# Point mutations in a minibinder against an LpdD-like protein

The target is a bacterial LpdD-like chaperone-like domain-containing protein.

Target sequence: MKRFPIKISKGRFKIEGLVQEIGQDILVSIWGGTHPHIGAVGIAIPRPSLRNPKKWSATSSNFTFVGHKEDTLVKNISEKLAAQLKRNVVVTAGVHWDGMTSREIKTIRNLAQKISDQILKKILLPHR

Starting binder sequence: MSEEDADRIIATLNSIADAGYALVVESRETFGEDSPETKRAQREVARLIDALERIEAEVERAAAQ

Modelled complex:
Amino acid sequence: MKRFPIKISKGRFKIEGLVQEIGQDILVSIWGGTHPHIGAVGIAIPRPSLRNPKKWSATSSNFTFVGHKEDTLVKNISEKLAAQLKRNVVVTAGVHWDGMTSREIKTIRNLAQKISDQILKKILLPHR
Amino acid sequence: MSEEDADRIIATLNSIADAGYALVVESRETFGEDSPETKRAQREVARLIDALERIEAEVERAAAQ
């Protein structure tokens, strides 16, 4: 069983996490902000793309606890990882920052991409 | 550089990175995780990813000015 930490920052947004490979399945836990918690869960299953069956996509389901908005983060990370790795992925996220602007919401989407890339590099390019 | 142009460029860089990761996954499936072919693919894709990260940093700097 492999596991490794992740850490990423952009501006005031600092995120830490833990990735665990459990057989073929991948569990990702990420947290950040002033009070670590779990606000959302994203679950993604890889599948061939409908437009081109040699390309892969993912089908996801997401759950958000009342008052939490981490659904975009868990959806984007779980779908990206499942499609790229062709493995089942579960992502939990507990990140909270007050008073987010529309620019900062865009920053969160970019952060999901960067988190996914860090995970992909560690799994696929371990000697980098 | 406009923010919209920077976003478009970064999306293209992300698509190229995704193709690189896919090449490694396909090599692992075809030749095995520890095969010489997969190790070579990993080295070449790592060089690609490093280059893409440098380009992305330049794009982000240009958009911030």

All structures and outcomes below are computed predictions, and none has been tested by experiment.

Step 1. The mutation E29→K, in helix 1 of the binder, sharply reduces predicted binding. E29 forms a salt bridge with target K86, whereas the lysine variant cannot be placed on the target with confidence. The charge reversal probably turns an attraction into a repulsion between two lysines. The starting sequence remains the working design.

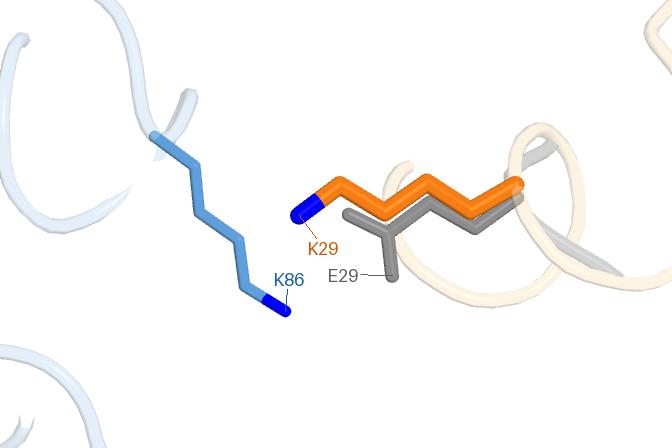
E29→K overlaid on the earlier pose, with the old side chain in gray, the new one in orange and target K86 in blue. Each close-up shows one of several predicted models, with close polar atoms joined by dashes; the text goes by what most predictions agree on, which may be fewer bonds.

Step 2. With A46→G in helix 2, predicted binding is improved. The alanine rests against target R128, while the glycine only grazes R128 and L125. Elsewhere, binder Y21 gains contact with target L125, and binder E53 loses its salt bridge to R128. Removing the methyl group may let the binder settle more closely around L125. The G46 variant becomes the working design.

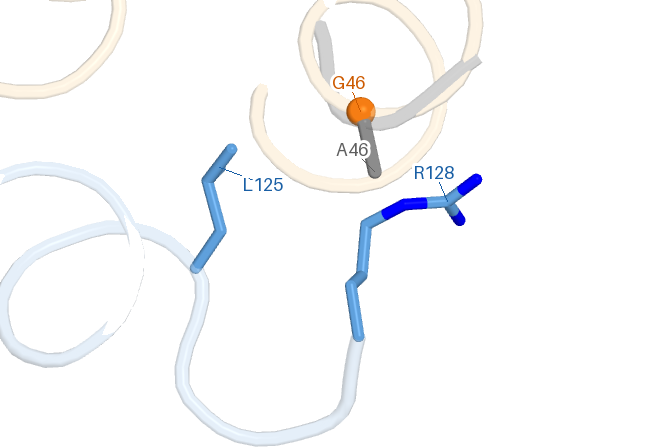
A46→G beside target L125 and R128.

Step 3. Y21→H, in helix 1, scores far below the working design. The tyrosine lies against target L120, K121, L124 and L125, and with histidine no reliable binding mode emerges. A smaller, more polar ring probably cannot cover this largely hydrophobic patch, and Y21 is kept.

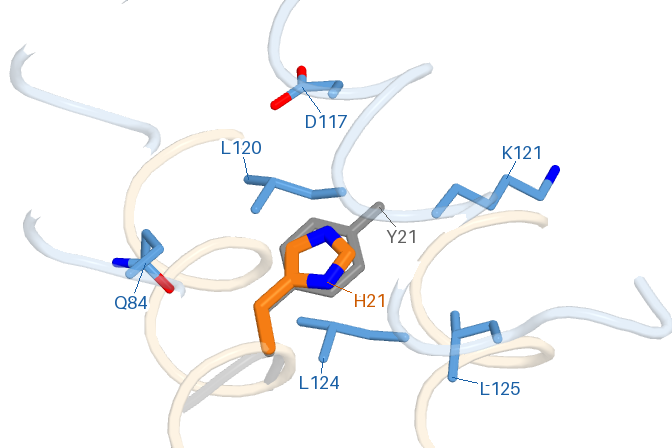
Y21→H superimposed on the earlier pose, among target residues including L120, K121, L124 and L125.

Step 4. R28→E, also in helix 1, is predicted to diminish binding greatly. R28 leans on target L124 and sits near the like charge of target R87, so an acid might seem a better partner, yet the variant has no well-defined position on the target. The arginine's packing against L124 may be worth more than relief from that repulsion. R28 stays.

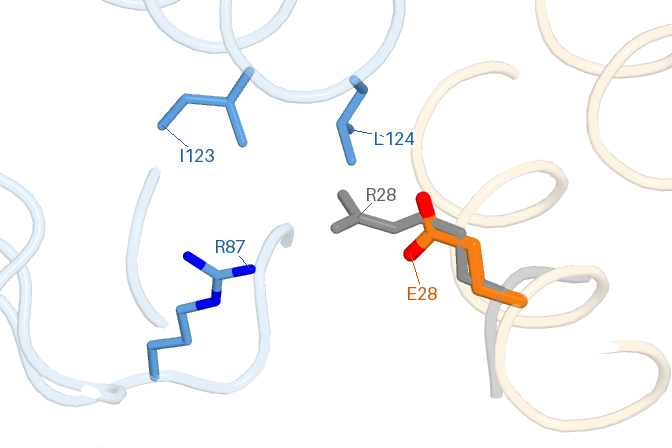
R28→E laid onto the earlier pose, with target R87, I123 and L124.

Step 5. After R43→Q in helix 2, predicted binding is essentially unchanged. Arginine and glutamine both make only glancing contact with target R128, which suggests that the positive charge here matters little to the interface. The mutation is not carried forward.

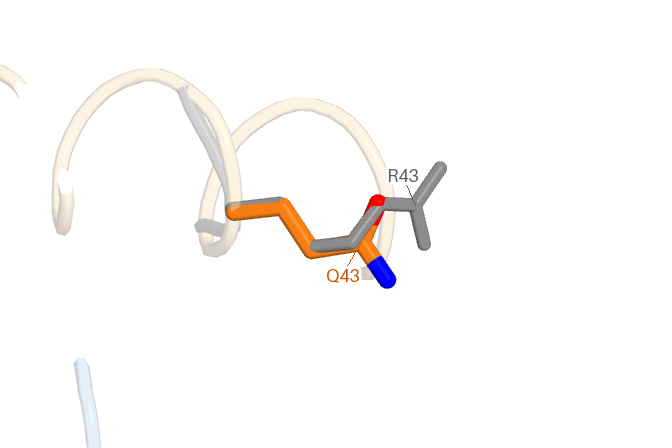
R43→Q, with no target residue near enough to be drawn.

Step 6. E60→Q, near the end of helix 2, reduces predicted binding. In the working design E60 forms a salt bridge with target K114, but the glutamine makes no lasting contact with the target. Because the two side chains are similar in size, the missing negative charge is the likely cause. E60 is retained.

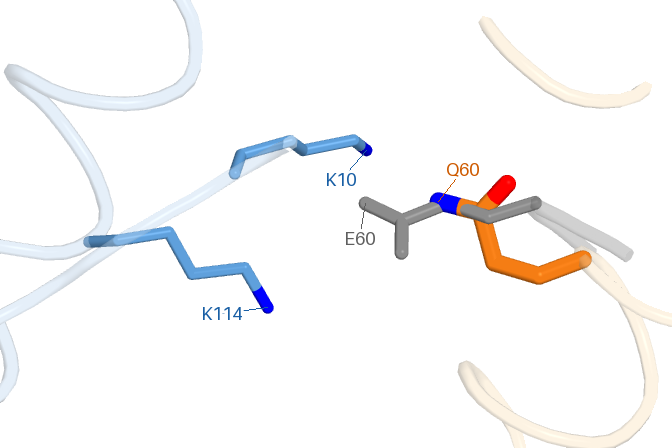
E60→Q with target K10 and K114.

Step 7. Y21→S in helix 1 strongly reduces predicted binding. Serine removes the ring that covers target L120, K121, L124 and L125, and the modelled complex becomes uncertain. Together with the histidine result, this suggests that the patch needs a large side chain with a broad nonpolar face, for which a hydroxyl alone is no substitute. The working design keeps its tyrosine.

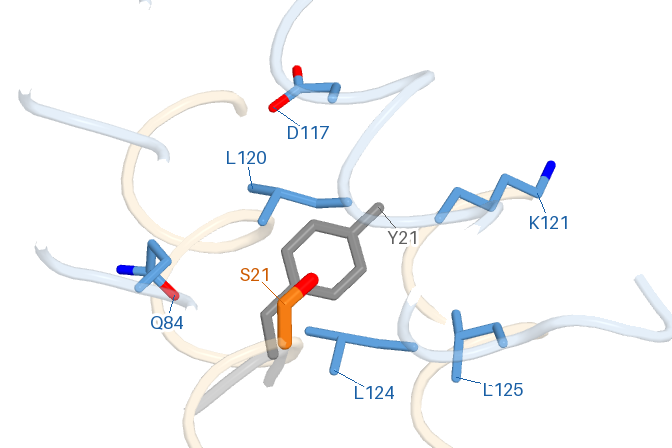
Y21→S overlaid on the earlier pose, with target residues including L120, K121, L124 and L125.

Step 8. R43→K in helix 2 scores about level with the working design. Lysine, like arginine, only brushes target R128. Binder I49 picks up contact with target K121, without an evident benefit. Position 43 appears to accept long polar side chains whether positive or neutral, and R43 is left in place.

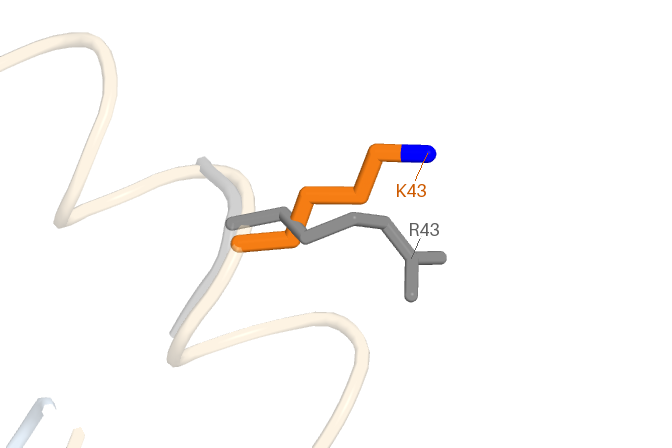
R43→K, with no target residue within drawing range.

Step 9. With V25→T in helix 1, predicted binding is greatly reduced. The valine fits against target K86 and L124, while the threonine variant finds no dependable placement. The two residues have nearly the same shape, so polarity is the probable cause: a hydroxyl is poorly suited to lie against a leucine and the hydrocarbon stem of a lysine. The mutation is discarded.

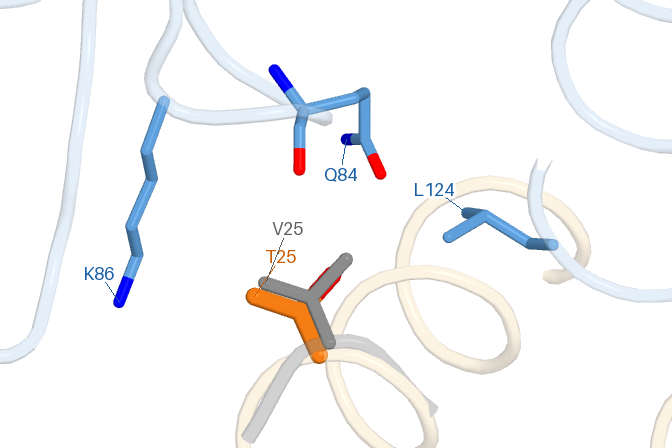
V25→T superimposed on the earlier pose, beside target Q84, K86 and L124.

Step 10. A22→L, in helix 1, scores below the working design. Alanine makes marginal contact with target Q84, and leucine reaches both Q84 and K86 but just as lightly. The added bulk gains no real packing and may be awkward beside these polar residues, although the contacts give no clear cause. A22 is kept.

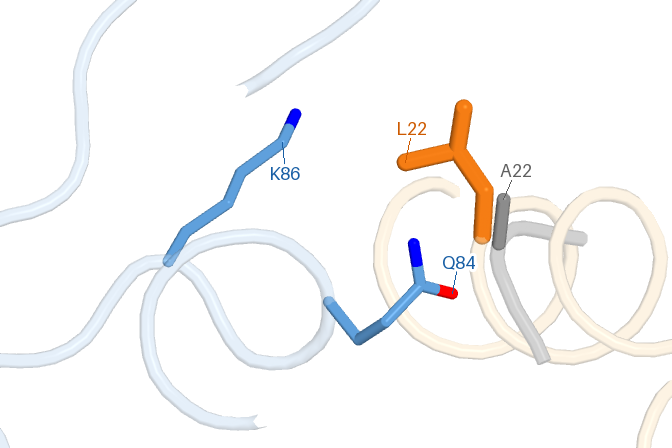
A22→L next to target Q84 and K86.

Step 11. D18→E in helix 1 leaves predicted binding about the same. The aspartate forms a salt bridge with target K80 and lies against Q84, whereas the longer glutamate touches both without the salt bridge. Packing against K80 may offset the lost ion pair. The working design retains D18.

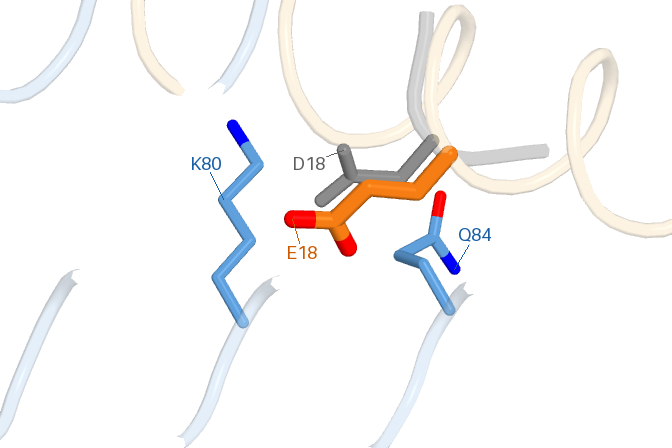
D18→E with target K80 and Q84.

Step 12. G46→R, in helix 2, is predicted to diminish binding severely. Glycine sits just within reach of target L125 and R128, and with arginine the binder has no convincing docked position. A long, positive side chain probably crowds this target loop and repels R128. The order of glycine, then alanine, then arginine is consistent with a site that has little room, and G46 stays.

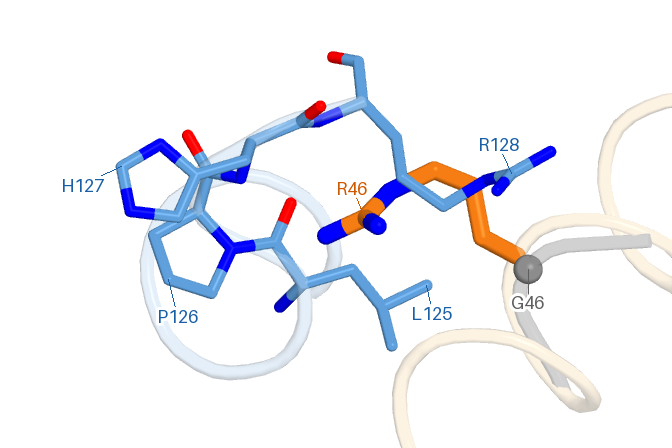
G46→R laid onto the earlier pose, with target L125, P126, H127 and R128.

Step 13. S35→G, in the loop between the binder's helices, is predicted to boost binding greatly. Neither serine nor glycine has a persistent contact with the target, so the contacts do not explain the gain. Glycine allows backbone angles that other residues disfavor and may ease the turn that positions the two helices. The working design now carries both G35 and G46.

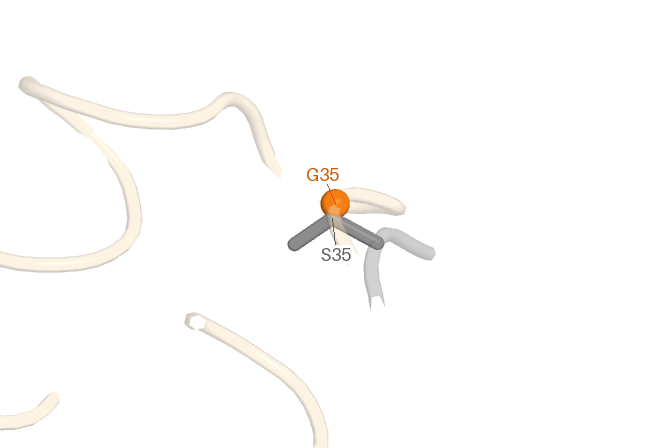
S35→G, with no target residue close enough to appear.

Step 14. E60→D in helix 2 scores below the working design. Aspartate keeps the negative charge but loses the salt bridge to target K114 and forms no stable contact in its place. Since glutamine also loses this pairing, the position appears to need both the charge and the reach of glutamate. E60 is again retained.

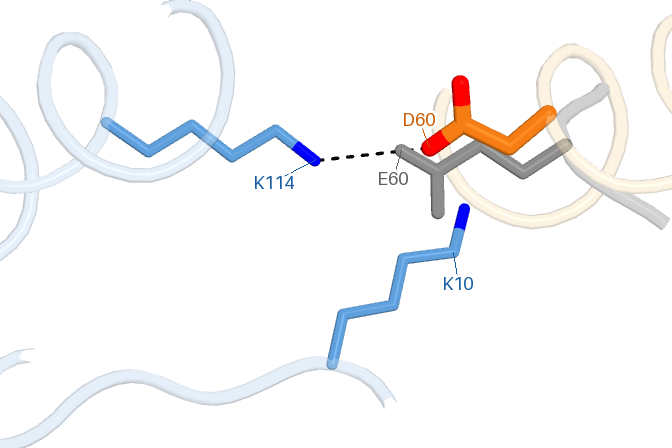
E60→D with target K10 and K114.

Step 15. With E53→P in helix 2, predicted binding is sharply reduced. E53 forms a salt bridge with target K121, and the proline variant yields no trustworthy arrangement of the complex. Proline removes the charge and also tends to break a helix, and this step cannot separate the two effects. The mutation is dropped.

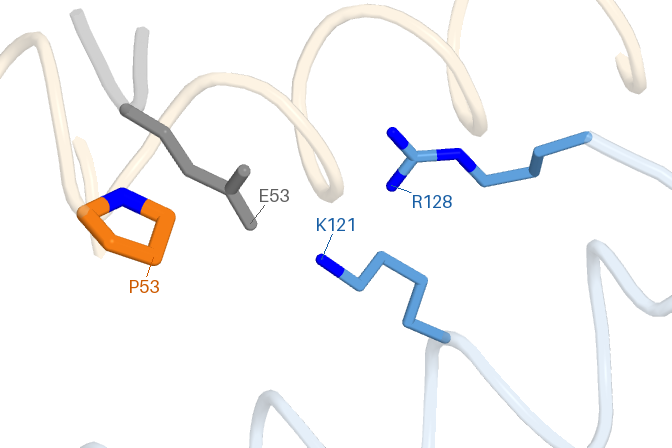
E53→P overlaid on the earlier pose, near target K121 and R128.

Step 16. A41→V, in helix 2, improves predicted binding. Neither residue holds a contact with the target. Binder E29 stops packing against target K86 while keeping its salt bridge, which does not account for the gain. One possibility is that the larger side chain improves packing within the binder itself. V41 joins the working design.

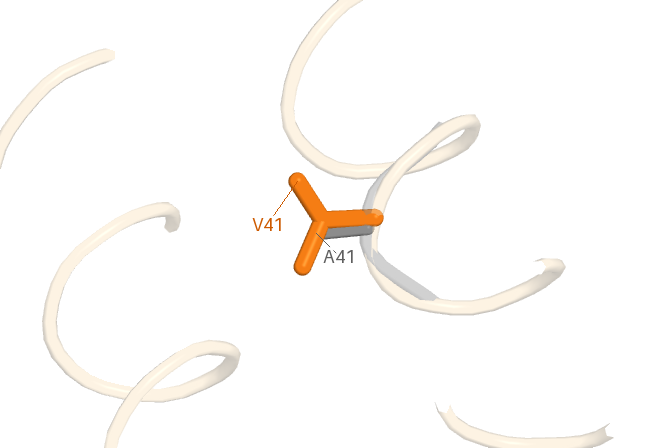
A41→V, with no target residue near enough to be shown.

Step 17. After A22→S in helix 1, predicted binding is effectively unchanged. Serine skims target Q84 just as alanine does. Set beside the leucine result, this suggests that small size matters more here than polarity. The mutation is not adopted.

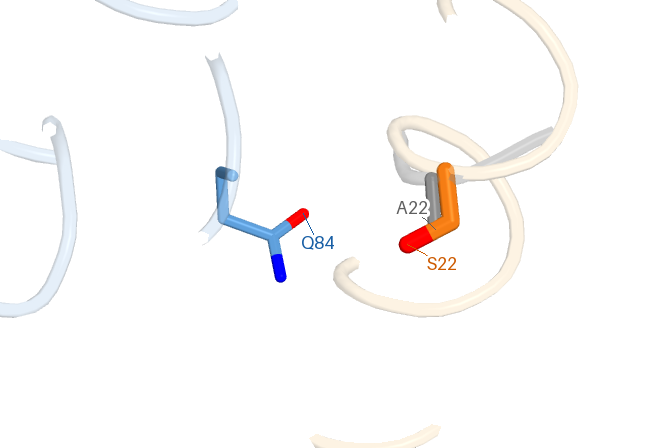
A22→S beside target Q84.

The best design overall is the one reached in step 16, which combines S35→G, A41→V and A46→G. It scores far above the starting binder, and its interface is predicted with confidence.

Final binder sequence: MSEEDADRIIATLNSIADAGYALVVESRETFGEDGPETKRVQREVGRLIDALERIEAEVERAAAQ

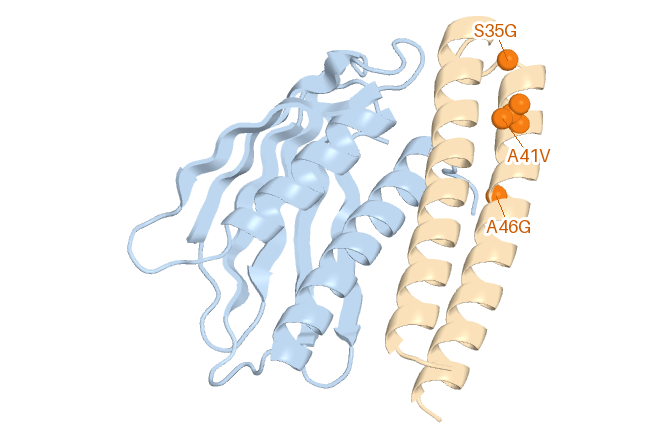
The final complex, with the target in pale blue, the binder in pale orange and the side chains that differ from the start as orange spheres.

Against this target, the predictions favor a binder that covers the hydrophobic patch formed by target L120, L124 and L125. A large aromatic side chain at binder position 21 spans the patch, a nonpolar valine at 25 meets L124, and an arginine at 28 lies against L124 while hydrogen bonding to the backbone of target I123. Binder V24, Q42 and V45 also contact the patch, although no step tests them.

Around the patch the target is rich in positive charge, and the predictions favor acidic partners with enough reach: binder E29 for target K86, E60 for K114 and, less clearly isolated, E53 for K121. Either acid serves at binder position 18. The modelled salt bridges from binder E3 and D7 to target K106, D50 to R128 and E56 to K114 fit the same pattern but are untested.

Elsewhere in the binder, the predictions favor glycine at 46, a small residue at 22 and, away from the target, glycine at 35 and valine at 41, while position 43 is tolerant. They argue against smaller, more polar residues at 21, a hydroxyl at 25, charge reversal at 28 or 29, bulk at 22 or 46, a shorter or neutral side chain at 60, and proline at 53 within helix 2.